User: Which surface does this minibinder cover on its target, a Rap1a immunity protein domain-containing protein from Pectobacterium?

Target: MKRLLLVGMLGLSFDTLATETVGNFSDGNDLNQWIKASKKIDQGIESNSDYLIHSRLVGYTTAIFDVGSNANLVCAQISNGVAVEQIVDIVGNYVEKHPEERSKSASRIAMDALIQAFPCKEK

Starting binder: GKFAGGFDPDKKKKPILKLIKYIGNNFKDEPIGKAQGALEIFLEFYAEGNDKLANAALEIFIETANKLLETTDDEELKKLIKEVLS

Modelled complex:
């Protein structure tokens, strides 16, 4: 209850509050937009802002990968050359294949993608 | 559950939002992007009631933020990080 009220309970003007809360809550639509910026770079049609958005995607995916690894949900051997580009691609492909999930939080989508790609063995 | 270092998410919402907004306006490199990502992931899992994953994200933020405090010459970034960590 009180955690969900963070977005709506600041008592500020709608434009101001919406801008701040959108900046601290990312969903699958945001991930999709970040992925599009990365693809523009690959295709050579990027603007300057696409590099910044790409860097945000890279930072986000490496952060969620580390969270998943430390929580024993994502099991990958970094020493075997799991590249940052590989985890970015895994998240991007998942988002493209699952448009029905884009209203979910970016963290849940990215975590699910990485768990599926690098499952831990149950014992 | 309790969060790393006695962190109180409800008291830190404003400092976190200020830091995220500052990084969004001044983003330059991947260590800063990772710190921003960790905070966003923390807020998302905390809002979902997943305290274990929220705490894991907080730990990643603390690690990344401490490295930034040692390496950045951006005094405003350091001030905002300290407000979150204090």
């Amino acid at each position: 209850m009180k955690r969900l009220l963070l977005v709506g309970m600041l008592g500020l003007s709608f434009d101001t509050l919406a801008t701040e809360t959108v900046g601290n809550f990312s969903d699958g639509n945001d991930l999709n937009q970040w992925i599009k910026a990365s693809k523009k770079i690959d295709q050579g049609i990027e603007s300057n802002s696409d590099y910044l958005i790409h860097s945000r995607l890279v930072g986000y995916t490496t952060a969620i990968f580390d969270v998943g690894s430390n929580a024993n949900l994502v099991c990958a051997q970094i020493s075997n050359g799991v590249a940052v580009e590989q985890i970015v691609d895994i998240v991007g492909n998942y988002v493209e294949k699952h448009p029905e999930e884009r209203s979910k939080s970016a963290s849940r989508i990215a975590m699910d993608a990485l768990i599926q790609a690098f499952p831990c063995k149950e014992k | 559950g309790k969060f790393a270092g006695g962190f109180d998410p409800d008291k830190k919402k404003k400092p976190i939002l200020k830091l995220i907004k500052y990084i969004g306006n001044n983003f330059k490199d991947e260590p800063i992007g990772k710190a921003q990502g960790a905070l966003e992931i923390f807020l998302e899992f905390y809002a979902e009631g997943n305290d274990k994953l929220a705490n894991a994200a907080l730990e990643i933020f603390i690690e990344t933020a401490n490295k930034l405090l040692e390496t950045t010459d951006d005094e405003e970034l350091k001030k905002l990080i300290k407000e979150v960590l204090s």

Reply: It covers a mostly helical face, where hydrophobic target residues such as Tyr60, Ile64, Val67 and Met111 lie alongside charged Arg56 and Asp66. The binder's second helix makes most of the contacts, helped by its first and third. All structures and outcomes here come from computation, not experiment.

User: What does Glu40Trp + Asp51Gln do?

Reply: This mutant ranks far worse than the start, our first baseline. Two salt bridges disappear: binder Glu40 in helix 2 with target Arg56, and binder Asp51 in helix 3 with target Arg3. Tryptophan lies against target Trp34, Arg56 and Tyr60, while glutamine finds no lasting partner. Either edit could be responsible.

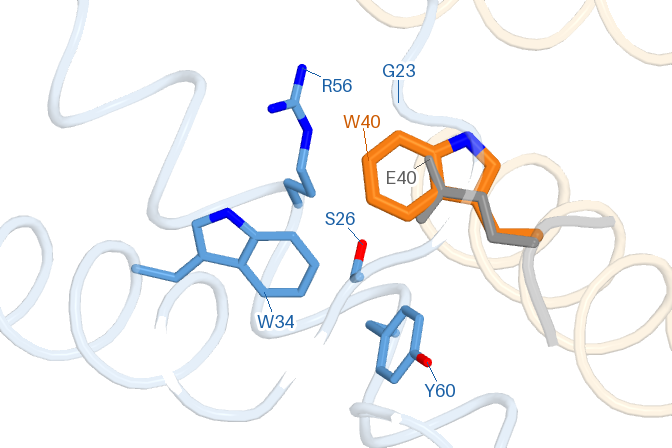
Glu40Trp, with the old side chain gray, the new one orange, and target residues including Trp34, Arg56 and Tyr60 blue. Each close-up shows one of several predicted models, with close polar atoms joined by dashes; the text goes by what most predictions agree on, which may be fewer bonds.

User: And Ile20Gly + Glu40Gly?

Reply: The rank is essentially unchanged. Position 20 in helix 1 gives up target Asn24 and only grazes Phe25. Position 40 trades its salt bridge for a backbone hydrogen bond to target Ser107, and the binder shifts. That bridge seems dispensable in this combination.

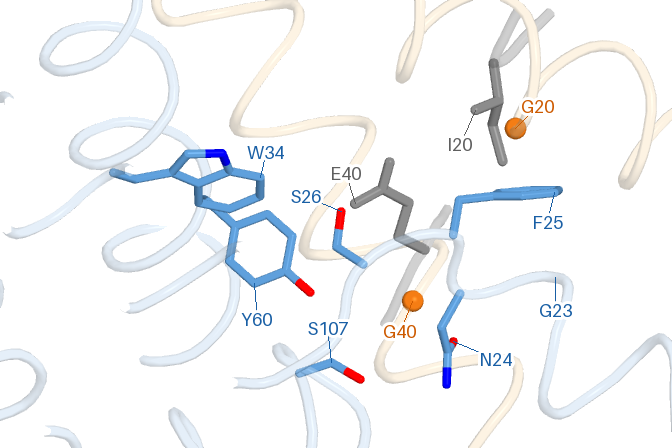
Ile20Gly + Glu40Gly near target Asn24, Phe25 and Ser107.

User: What about Glu59Ile?

Reply: It ranks better and becomes the baseline. The helix 3 glutamate has no stable target contact, and isoleucine only brushes target Asn70. However, binder Ala56 now meets Asn70, and binder Ile20 and Glu40 reach target Phe25. Replacing an unpaired charge with a hydrophobic group may let the binder settle closer.

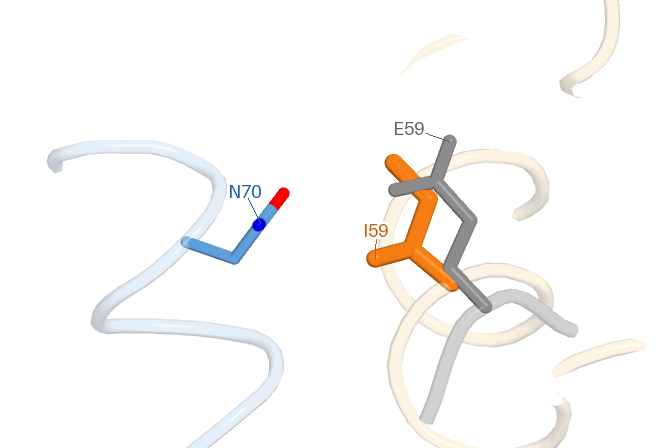
Glu59Ile beside target Asn70.

User: How does Lys28Gln + Glu30Asp fare?

Reply: The pair is computed to be unfavorable. Loop position 28 goes from skimming target Leu52 to resting on Arg56, while the shorter aspartate in helix 2 loses close contact with target Val58. The binder moves, breaking its Glu40 salt bridge and drawing its Ile41 off target Tyr60 and Ala63.

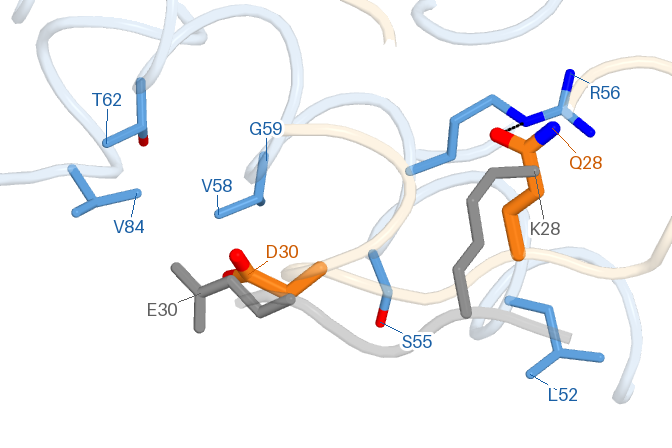
Lys28Gln + Glu30Asp with target Leu52, Ser55, Arg56 and Val58.

User: What happens with Ala47Ser?

Reply: It ranks lower. The helix 2 alanine sits against target Gly23, which serine hardly reaches. Binder Ala56 and Ala57 also lose target Asn70 and Val67, although binder Phe45 gains target Ile64. A methyl group probably suits this spot better than a polar side chain.

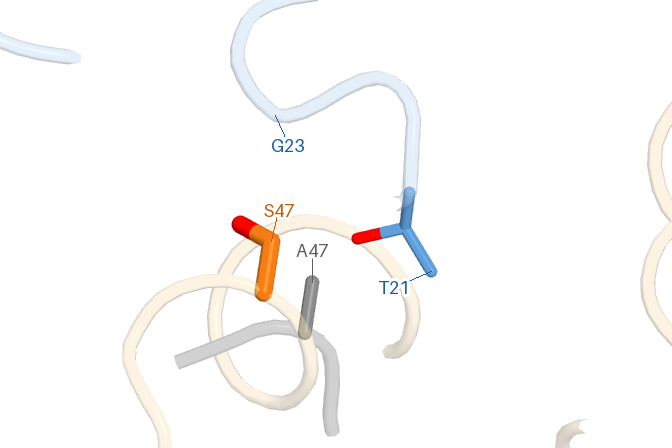
Ala47Ser near target Thr21 and Gly23.

User: And Glu30Ile?

Reply: This mutant ranks worse. Isoleucine keeps target Val58 and adds Ser55, but the binder repositions, losing the Glu40 bridge and Ile41's contacts with target Tyr60 and Ala63. Binder Gln36 gains target Ser26 and Tyr60, apparently without compensating. Glutamate at 30 may help seat the helix.

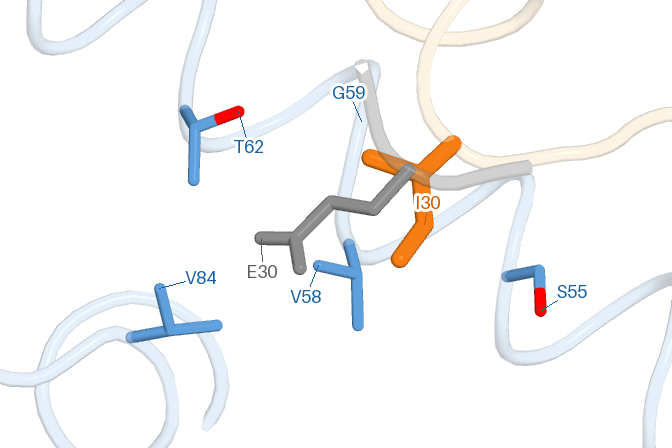
Glu30Ile with target Ser55, Val58 and Gly59.

User: What does Lys28Tyr do?

Reply: It ranks level with the baseline. Where lysine skims target Leu52, the ring lies against both Leu52 and Arg56, yet the extra contact brings no predicted gain.

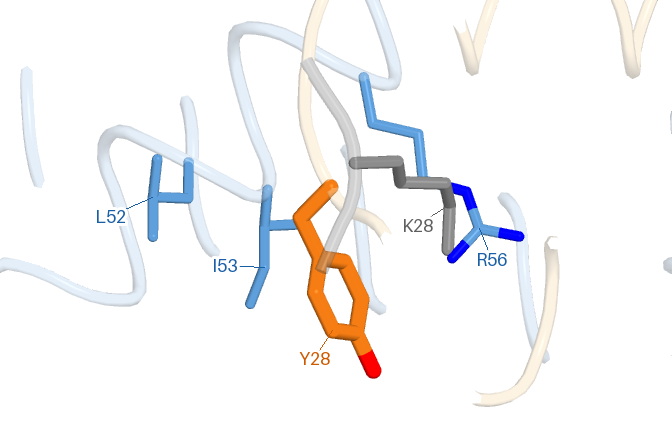
Lys28Tyr near target Leu52, Ile53 and Arg56, with the old binder overlaid on the new pose.

User: And Lys21Gly?

Reply: The edit is computed to be neutral. Neither residue holds a target contact from this helix 1 position, so the lysine appears to contribute little.

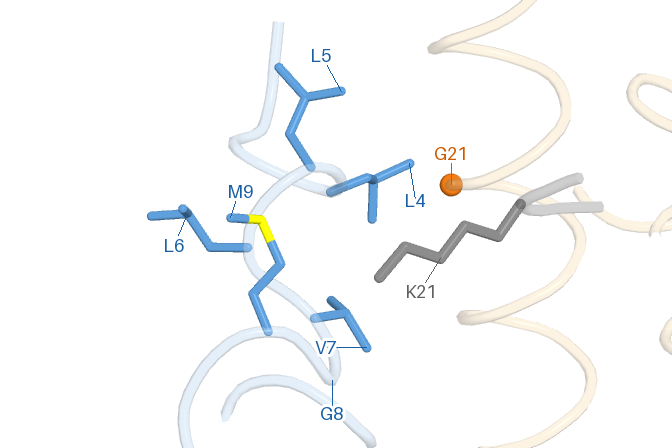
Lys21Gly with target Leu4 through Met9.

User: How about Lys21Ile + Ile59Arg?

Reply: Together they rank lower. The previously unengaged position 21 now meets target Leu4, Val7 and Phe14, and arginine turns a light touch on target Asn70 into a hydrogen bond. These gains don't explain the drop. Restoring a charge at 59 may be costly, but neither edit is isolated.

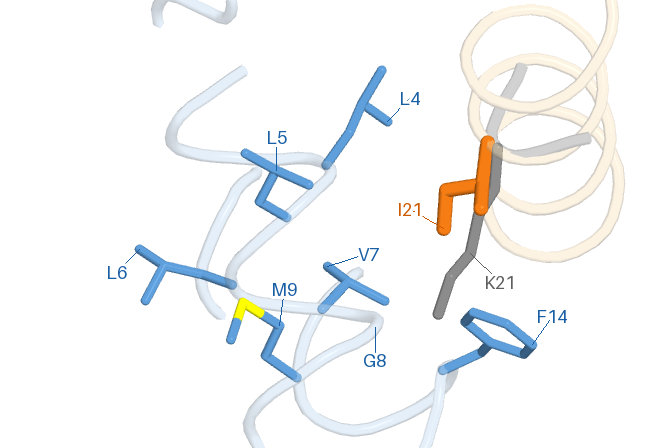
Lys21Ile beside target Leu4, Val7 and Phe14.

User: What comes of Glu40Tyr + Leu53Tyr?

Reply: It is computed to be strongly unfavorable. Binder Tyr40 keeps target Phe25 and adds Tyr60 but forfeits the Arg56 bridge. In helix 3, Tyr53 keeps target Leu73 and adds Ala71. Both mutants with an aromatic at 40 fall sharply while the glycine one holds, suggesting that bulk is the problem, though each carries a second edit.

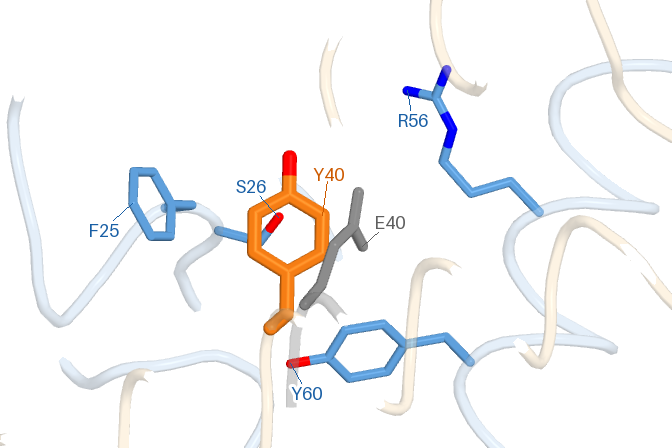
Glu40Tyr with target Phe25, Ser26, Arg56 and Tyr60.

User: And Lys14Asp + Ile23Met?

Reply: This pair ranks higher and joins Glu59Ile in the baseline. Neither helix 1 position holds a target contact, before or after. Elsewhere, binder Glu30 gains target Ser55 while other contacts lapse, including binder Phe27 with target Leu52. The contacts offer no clear explanation.

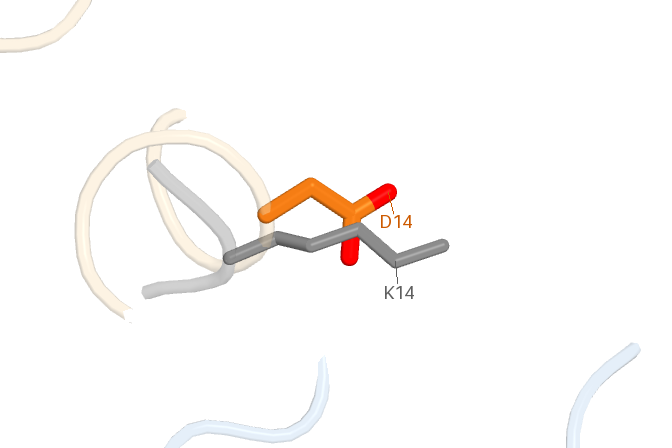
Lys14Asp, with the old binder overlaid on the new pose and no target residue close enough to draw.

User: What about Lys28Leu + Gly33Ser?

Reply: It ranks about the same. The binder shifts, but both positions remain loosely engaged: leucine brushes target Leu52 and Ser55, and serine in helix 2 adds target Ser55 to glycine's faint contacts with Arg56, Gly59 and Tyr60.

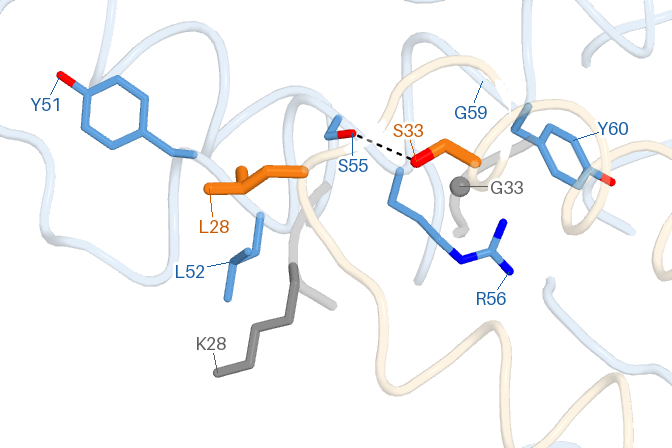
Lys28Leu + Gly33Ser near target Leu52, Ser55, Arg56 and Gly59.

User: How does Gly33Glu fare?

Reply: The ranking hardly moves. Unlike glycine, glutamate rests against target Ser55. As the binder shifts, its Ile41 regains target Ala63 but its Lys34 loses target Gly59, among other exchanges that may cancel out.

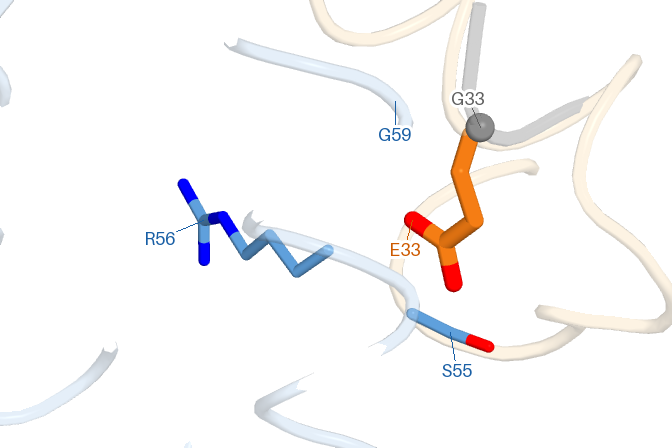
Gly33Glu near target Ser55, Arg56 and Gly59, with the old binder overlaid on the new pose.

User: And Gly33Lys?

Reply: It is computed to be favorable and enters the baseline. Lysine also reaches target Ser55. The binder resettles with its Lys28 against target Tyr51 and Leu52 and its Leu17 against target Val22, while its Phe27 leaves target Arg56. Since glutamate meets Ser55 without benefit, the positive charge or the new seating probably matters more than that contact.

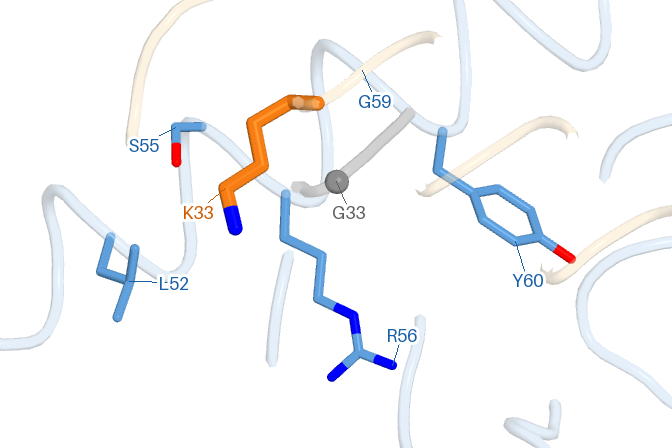
Gly33Lys with target Leu52, Ser55 and Arg56.

User: What does Asp10Leu + Lys28Arg do?

Reply: This mutant ranks alongside the baseline. Leucine in helix 1 abandons aspartate's salt bridge with target Lys2. Arginine keeps target Tyr51 and Leu52, loses Ser55 and hydrogen-bonds to Asn48. The effects may offset each other, or both may be small.

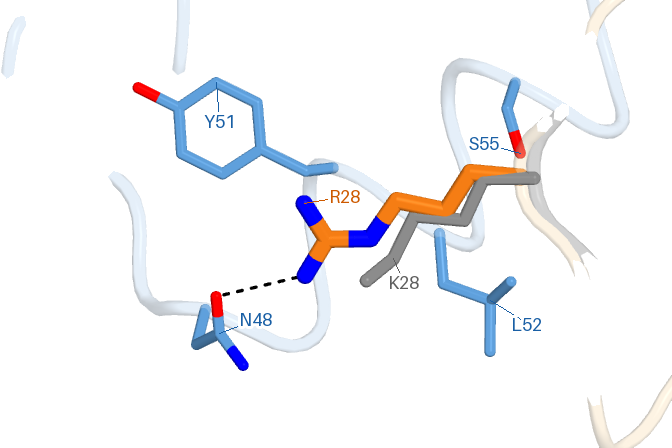
Lys28Arg beside target Asn48, Tyr51, Leu52 and Ser55.

User: And Leu17Lys?

Reply: It is computed to make little difference. This helix 1 position swaps contact with target Val22 for Glu20, without forming a salt bridge, and seems to accept either side chain.

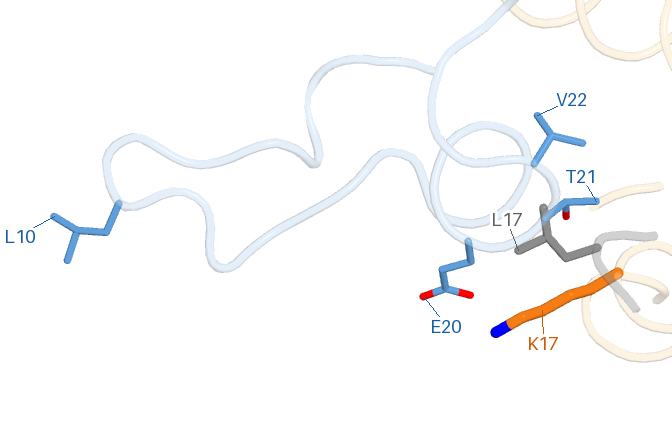
Leu17Lys near target Glu20, Thr21 and Val22.

User: Which design ranks highest overall?

Reply: The one carrying Lys14Asp + Ile23Met + Gly33Lys + Glu59Ile. It ranks far better than the start, and its interface is predicted with confidence.

Final binder: GKFAGGFDPDKKKDPILKLIKYMGNNFKDEPIKKAQGALEIFLEFYAEGNDKLANAALIIFIETANKLLETTDDEELKKLIKEVLS

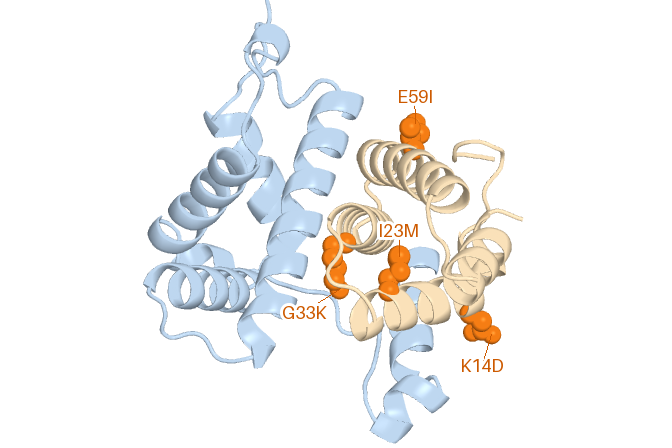
The final complex, with the target pale blue, the binder pale orange, and side chains that differ from the start as orange spheres.

User: So what does this target want from a binder?

Reply: The predictions favor a hydrophobic center. Binder Ile41 and Phe45 cover target Tyr60, Ala63, Ile64 and Met111, while binder Leu53, Ala57 and Ile60 cover target Leu73 and Val67. Around them, binder Glu44 hydrogen-bonds to target Tyr60 and Ser107, and binder Lys34, Glu40 and Asp51 pair with target Asp66, Arg56 and Arg3, respectively. These roles rest mainly on modelled contacts, since none of those positions is edited alone.

Single edits favor lysine at binder position 33 and isoleucine at 59, along with keeping glutamate at 30 and alanine at 47. Asp14 and Met23 are supported only as a pair, and positions 17, 21 and 28 tolerate some variety. The predictions disfavor isoleucine at 30 and serine at 47. With less certainty about the cause, they also argue against a charge at 59 and a bulky aromatic at 40.